# Designing a minibinder for an Enterococcus DUF3168 domain-containing protein

Target sequence: MVKEPDQELYDEVFKICQDLGYSVFTYLPPDNTPYPFVYIGESQELPSATKSIIVGTIQLSVHIYGLHTKRKQVSDMKGAIMQELRKFRQSKSFNWKILNNNTQPQMLQDTTTNTALWHCVIPLEMRFY

Starting binder sequence: NEEPPQYRRRERHIRIIELTLQAKSLVREWLESILKEYKNGEMTKEEMAEMLEKLIEELEEYFERLERLENQ

Predicted starting complex, target first:
Amino acid sequence: MVKEPDQELYDEVFKICQDLGYSVFTYLPPDNTPYPFVYIGESQELPSATKSIIVGTIQLSVHIYGLHTKRKQVSDMKGAIMQELRKFRQSKSFNWKILNNNTQPQMLQDTTTNTALWHCVIPLEMRFY
Amino acid sequence: NEEPPQYRRRERHIRIIELTLQAKSLVREWLESILKEYKNGEMTKEEMAEMLEKLIEELEEYFERLERLENQ
């Protein structure tokens, strides 16, 4: 079977969020979906510009949505997820290291639906080897 | 007549955020790598110019995708 680092990271992040007890989606669910939830977004493998020993980097966006009145709930979810991501070290085929300086969550207000929301974006960057 | 996919407002908003983050990560990774190799003597000025031109080409793809999303 071909080793796919982006798929392995995606699956491990899904499992982390699910094991924390959150509703986790691999697609953006309908607007009437109960809050809070986690949406695991698009991934990107960053192309190498170096000729040295190959290490790779995956960027994967993790989104947390919660009601505008529940900022603390969303912030707590962000903290729990980040704590587990910082501990994460190994998938089936790869070892992983989080790039902390590049992985800086952002809390945003979201009014793109009929419900006022908090939207946290975790721009996860992880090196694999 | 080929048109980009229609997106809900939230979907479009997320796609714009994700593309922006992806472009940012690409630029950071490439510039850091190029600078490191040039400083280490592992890359000539001609090679650095070629890599920067390639980075610009990669970024043009992100800009085109962003333009399509903005035109929805």

All structures and binding outcomes here were predicted from modeled complexes, and none was measured.

## I14T, E29N and M51Q

On the binder's first helix, I14 packed against target L28, Y39 and Y65, while E29 touched target L46 and formed a salt bridge with R127. M51, on the second helix, rested on target A49. When I14T, E29N and M51Q were introduced, predicted binding improved, and this became the working design.

T14 packed on target Y39 and H63 and hydrogen-bonded to Y65. N29 traded the salt bridge for a hydrogen bond to the target's P47 backbone, and Q51 stayed on A49. Binder R8 and R10 also gained bonds to the target loop spanning L28 to D31. Better-matched polar groups may have helped, though no single mutation could be credited.

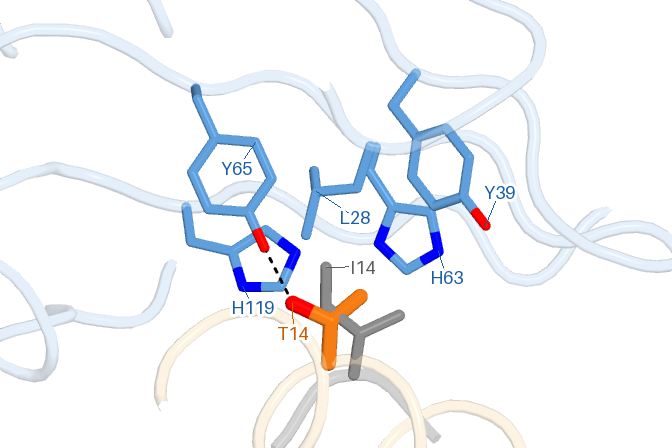
I14T beside target L28, Y39, H63 and Y65, with the old side chain gray, the new one orange and target residues blue. Here and below, any dashes link polar atoms that lie close in one sampled model; a bond that most other predictions lack is treated as absent in the text.

## R10F and L26F

Binder R10 packed on target L28, Y65 and T113, hydrogen-bonded to Y35 and the P29 backbone, and paired with D31. L26, further along the helix, touched target P47. R10F with L26F appeared neutral in the prediction, so the working design stayed.

F10 lost the polar bonds but kept the packing and added target D110, while F26 still touched P47. The ring's broad surface may have compensated for the lost bonds.

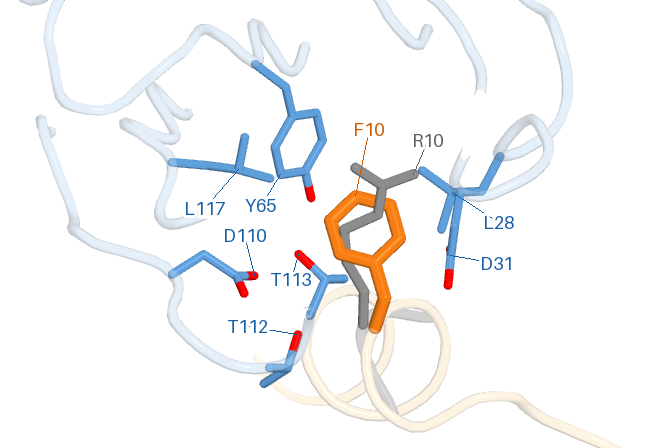
R10F with target L28, D31, Y65, D110 and T113.

## R10V, R15N and R28E

Alongside R10, this design changed two other first-helix arginines: R15, paired with target E42, and R28, which touched target N102 and paired with E125. Incorporating R10V, R15N and R28E sharply reduced predicted affinity, and they were dropped.

V10 only grazed the target, N15 had no stable partner, and E28 placed a negative charge near target E125. Lost packing and salt bridges, compounded by repulsion, were the likely causes.

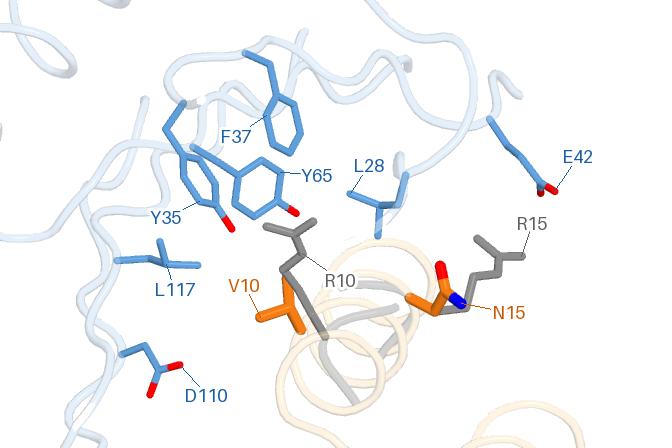
R10V and R15N with target L28, Y35, E42 and Y65.

## E18A, Q22K and W30Y

Midway along the first helix, E18 hydrogen-bonded to target H63 and the E42 backbone. Q22 lay against target Q44, and W30 against P47 and S48. The E18A, Q22K and W30Y variant fell far short of the working design in predicted binding and was discarded.

K22 gained a salt bridge with target E42, and Y30 packed on P47 and A49, but A18 scarcely reached S61 and H63. Alanine's side chain cannot hydrogen-bond, making position 18 a plausible source of the loss.

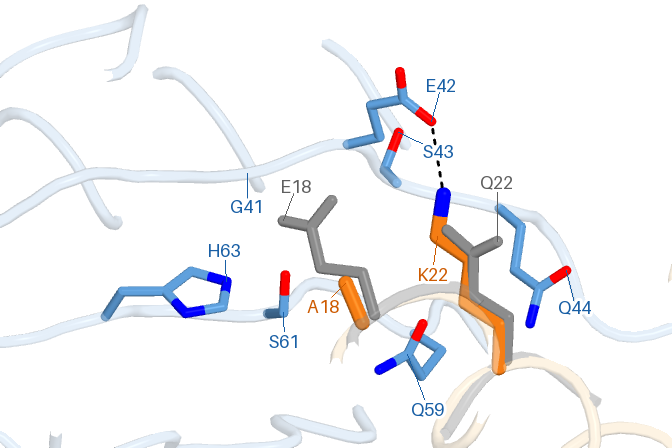
Q22K and E18A with target E42, Q44, S61 and H63.

## R10S, L26F and I34F

Binder R10 bridged the target's D31 and T113 loops, L26 touched P47, and I34, late in the first helix, only brushed A49. For R10S, L26F and I34F, the model expected binding to fall, and the working design stood.

S10 retained only a hydrogen bond to target D31, F26 stayed on P47, and F34 made no lasting contact. Since L26F had appeared in a neutral design, suspicion fell on the other two, especially serine's lost packing.

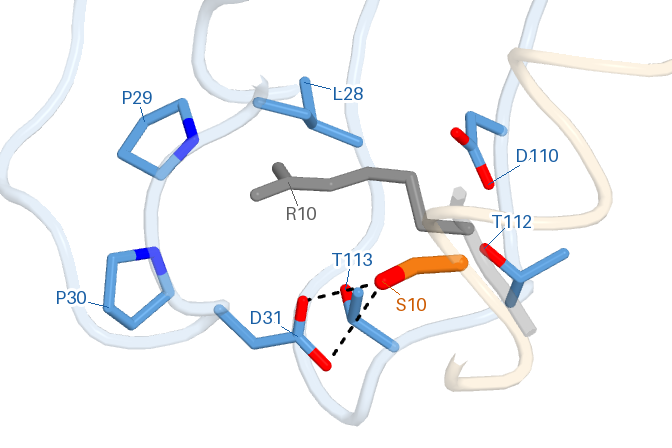
R10S with target L28, P29, D31 and T113.

## R9Q, T14S and S25I

On the first helix, R9 touched target T112 and bonded to its backbone, T14 sat among Y39, H63 and Y65, and S25 touched L46 and hydrogen-bonded to E125. After R9Q, T14S and S25I, predicted binding was reduced, and none was kept.

Q9 kept only its packing, S14 hardly touched the target's aromatic residues, and I25 packed on L46 and Q59 without the E125 bond. Threonine's methyl group may have helped seat its hydroxyl, though all three positions lost hydrogen bonds.

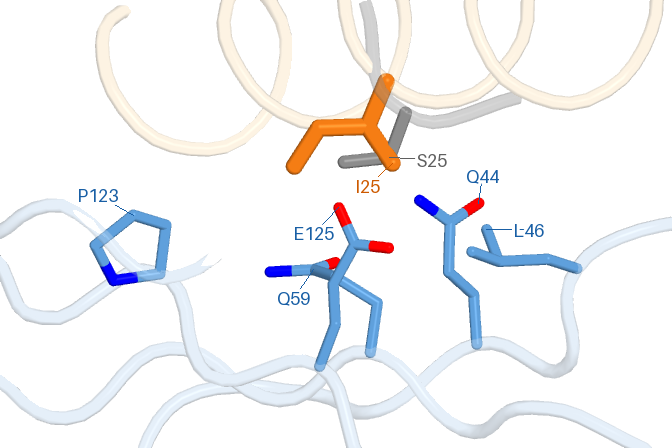
S25I with target L46, Q59 and E125.

## H13R, S25A and W30F

H13, early in the first helix, touched only target T112. S25 bonded to target E125, and W30 covered P47 and S48. When H13R, S25A and W30F were introduced, predicted binding held steady, leaving the working design unchanged.

R13 formed a salt bridge with target D110 and hydrogen bonds to H119 and the Q109 backbone. A25 lost the E125 bond, and F30 packed on P47 and A49. Gains and losses may have canceled, or each may have been small.

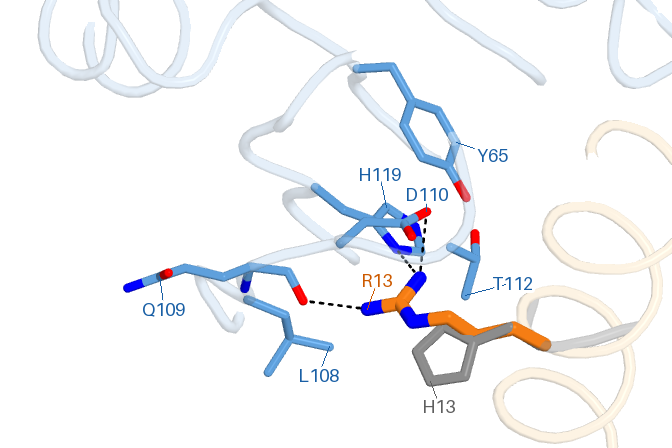
H13R with target Q109, D110, T112 and H119.

## R10N, I34R and E37Q

Binder R10 held the target loop around D31. At the helix's other end, I34 grazed target A49, and E37 packed on A49 and T50. In the prediction, R10N, I34R and E37Q appeared to compromise binding severely, and they were set aside.

The binder shifted position. N10 bonded only to target T112, R34 found no stable partner, and Q37 barely reached A49. Loosening both ends of the helix may have allowed the shift.

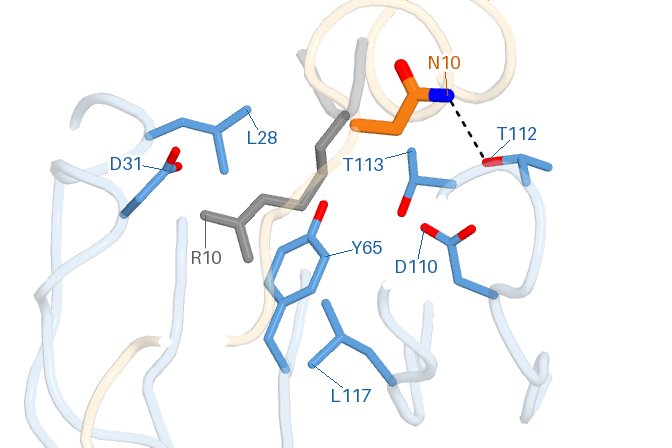
R10N with target L28, D31, Y65 and T112.

## I17L and R28E

Binder I17 packed on V121 in a target strand, while R28 touched target N102 and paired with E125. Incorporating I17L and R28E lowered predicted affinity, so neither was carried forward.

L17 still packed on V121, whereas E28 had no persistent contact. Reversing the charge opposite an acidic residue was the likelier cause, consistent with the earlier design containing R28E.

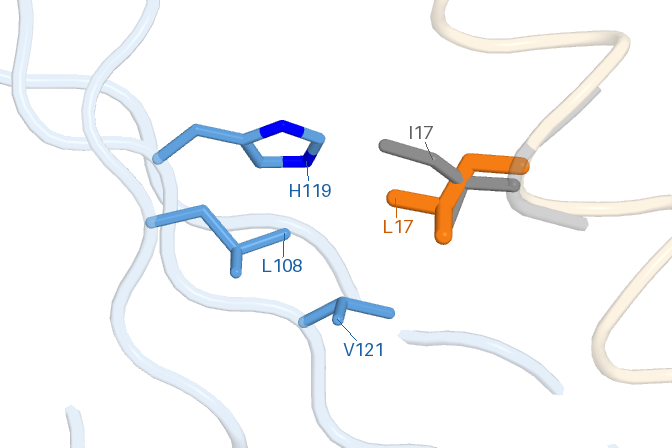
I17L with target L108, H119 and V121.

## R10E, E18M and S33Q

These mutations spanned the first helix: R10 paired with target D31, E18 bonded to H63, and S33 packed on S48 and A49 and bonded to the A49 backbone. The R10E, E18M and S33Q variant was predicted to underperform the working design by a wide margin and was dropped.

The model could not place this binder reliably, so contacts offered no explanation. Chemically, glutamate might have repelled target D31, and methionine was a poor substitute for a hydrogen-bonding carboxylate.

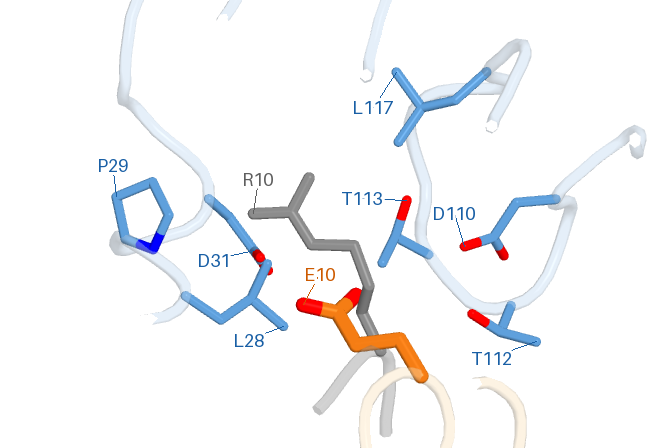
R10E with target L28, P29, D31 and D110.

## R8W, Q22I and E47I

R8, in the binder's opening loop, bonded to the backbone of target L28 and P29 and paired with D31. Q22 contacted target Q44, and second-helix E47 paired with target K51. For R8W, Q22I and E47I, the model expected weaker binding, and the working design remained.

Neither W8 nor I47 held a contact, while I22 packed on target E42 and Q44 without the former hydrogen bond. Hydrophobic side chains probably suited these polar surroundings poorly.

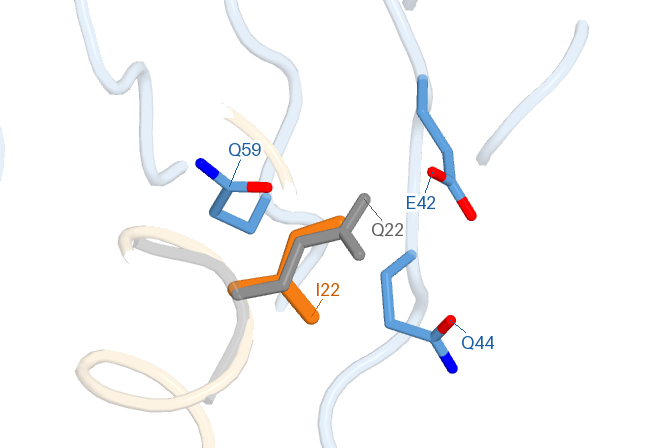
Q22I with target E42, Q44 and Q59.

## R8I and R28K

Binder R8 reached the target's D31 loop, and R28 paired with target E125. Binding after R8I and R28K was computed to be weaker, and both were discarded.

I8 made no stable contact. K28 hydrogen-bonded to target N102 but lost the salt bridge despite remaining positive. Arginine's reach and shape may therefore have mattered at position 28, although R8I could also have explained the decline.

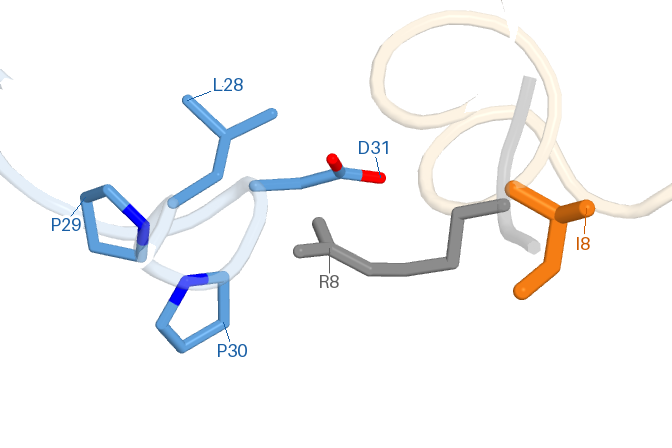
R8I with target L28, P29, P30 and D31.

## R10Y and I17Y

On the first helix, R10 combined polar bonds with packing on target L28, Y65 and T113, while I17 rested on V121. When R10Y and I17Y were introduced, predicted binding declined steeply, and the working design stood.

Y10 packed on target L28 and L117 without polar bonds, and Y17 touched L108 instead of V121. Because phenylalanine had been tolerated at position 10, aromatic character alone was an unlikely cause. The added hydroxyl or the bulk at position 17 may have been responsible.

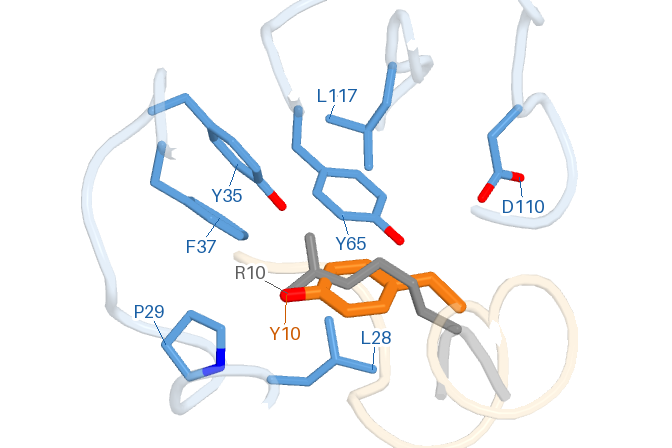
R10Y with target L28, Y35, Y65 and L117.

## S25A and N29Q

Binder S25 and N29, a helical turn apart, both touched target L46 and hydrogen-bonded to E125 and the P47 backbone, respectively. S25A with N29Q appeared neutral for modeled binding and was not adopted.

Both new residues kept the L46 packing and lost their hydrogen bonds, suggesting that those bonds contributed little. With S25A now in two neutral designs, a small side chain seemed sufficient there.

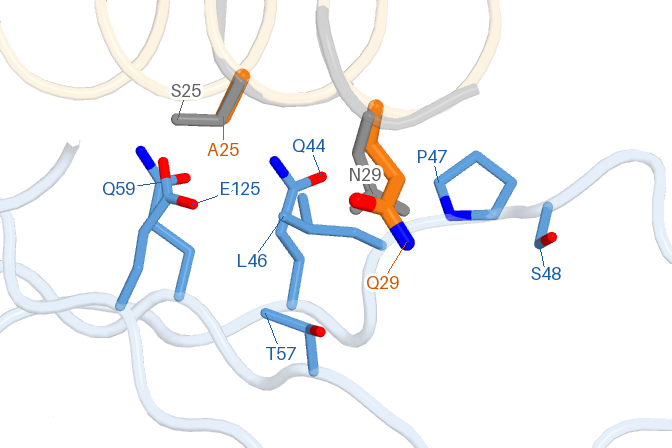
N29Q and S25A with target L46, P47 and E125.

## E3N, Q6P and E58M

E3 and Q6 in the binder's opening loop, and E58 on its second helix, had no regular target partners. Incorporating E3N, Q6P and E58M reduced predicted affinity, and they were left behind.

P6 packed on target T113, while N3 and M58 made no stable contacts. Binder R8 lost its bonds to the D31 loop, perhaps because proline constrained the backbone, but the contacts did not clearly explain the result.

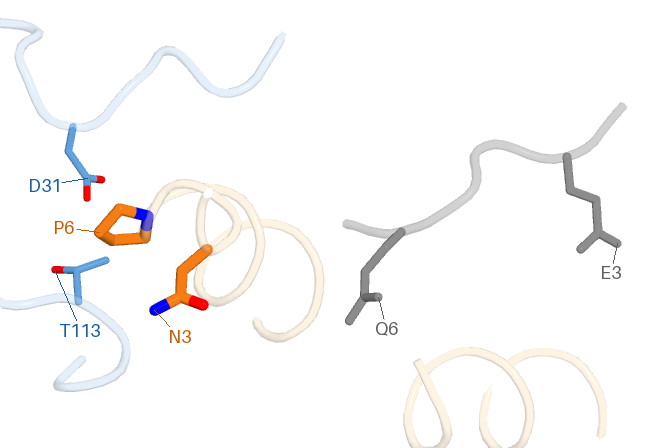
Q6P and E3N with target D31 and T113, the old binder overlaid on the new pose.

## H13R and E18D

On the first helix, H13 touched target T112, and E18 bonded to target H63 and the E42 backbone. The H13R and E18D variant was predicted to outperform the working design and replaced it.

R13 again engaged target D110, H119 and the Q109 backbone. The shorter D18 hydrogen-bonded to S61 and H63, giving up the backbone bond to the acidic E42. Binder R8 lost its bonds to the target backbone and R15 its salt bridge, so these were apparently dispensable. H13R had earlier been part of a neutral design, which hinted at a role for D18, but neither mutation was tested alone.

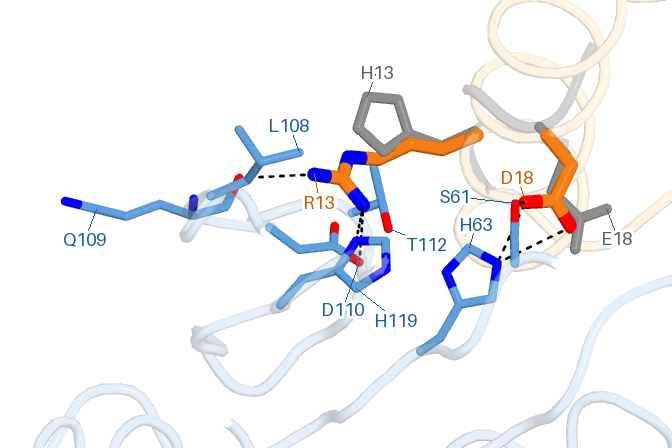
E18D and H13R with target S61, H63, Q109, D110 and H119.

## N29I, S33P and Y62H

Binder N29 and S33 hydrogen-bonded along the target loop from P47 to A49, and second-helix Y62 bonded to target Q44. For N29I, S33P and Y62H, the model expected binding to fall, and the working design was retained.

H62 kept the Q44 bond and I29 kept only L46 packing, while P33 merely brushed target T50. Binder L26 and W30 also lost their packing on P47. Proline lacks the backbone NH that stabilizes a helix and may have distorted this stretch.

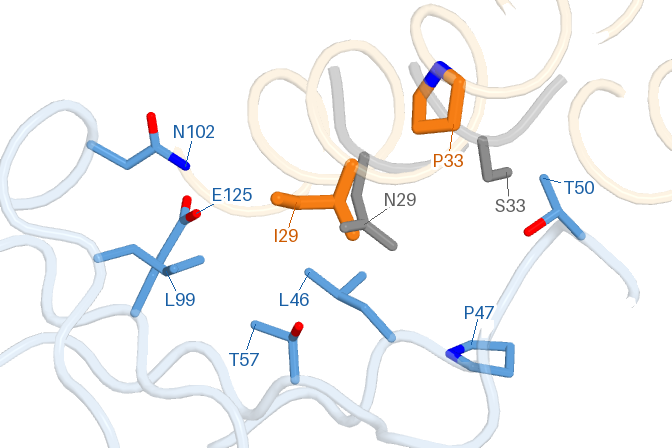
N29I and S33P with target L46, P47 and T50.

## The final design

The best design carried I14T, E29N and M51Q, together with H13R and E18D. Its predicted binding was far better than the starting binder's, and its interface was modeled with confidence.

Final binder sequence: NEEPPQYRRRERRTRIIDLTLQAKSLVRNWLESILKEYKNGEMTKEEMAEQLEKLIEELEEYFERLERLENQ

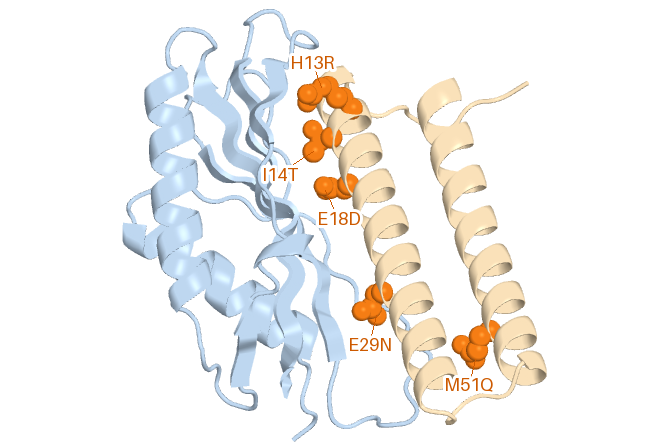
The final complex, with the target pale blue, the binder pale orange and side chains that differ from the start as orange spheres.

## What this target wants from a binder

The predictions favored an interface carried mainly by the first helix, though mutations always came in groups and individual preferences remained inferences. Near the helix's start, they favored arginine at position 10, packing on target L28 and Y65 while pairing with D31, and arginine at 13, facing target D110. Phenylalanine was the only replacement at 10 found in a design that held its ground.

Against the target's strands, the models favored threonine at 14 for Y39, H63 and Y65, isoleucine at 17 for V121, and aspartate at 18 for S61 and H63. L21 packed on target P123 throughout and was never varied. Further along, the predictions supported a small residue at 25 and arginine at 28 opposite target E125. The target loop from L46 to A49 suited an amide at 29, an aromatic ring at 30 and serine at 33.

The predictions argued against small or acidic residues at 10, nonpolar residues at 8 or 18, tyrosine at 17, a negative charge at 28 and proline at 33.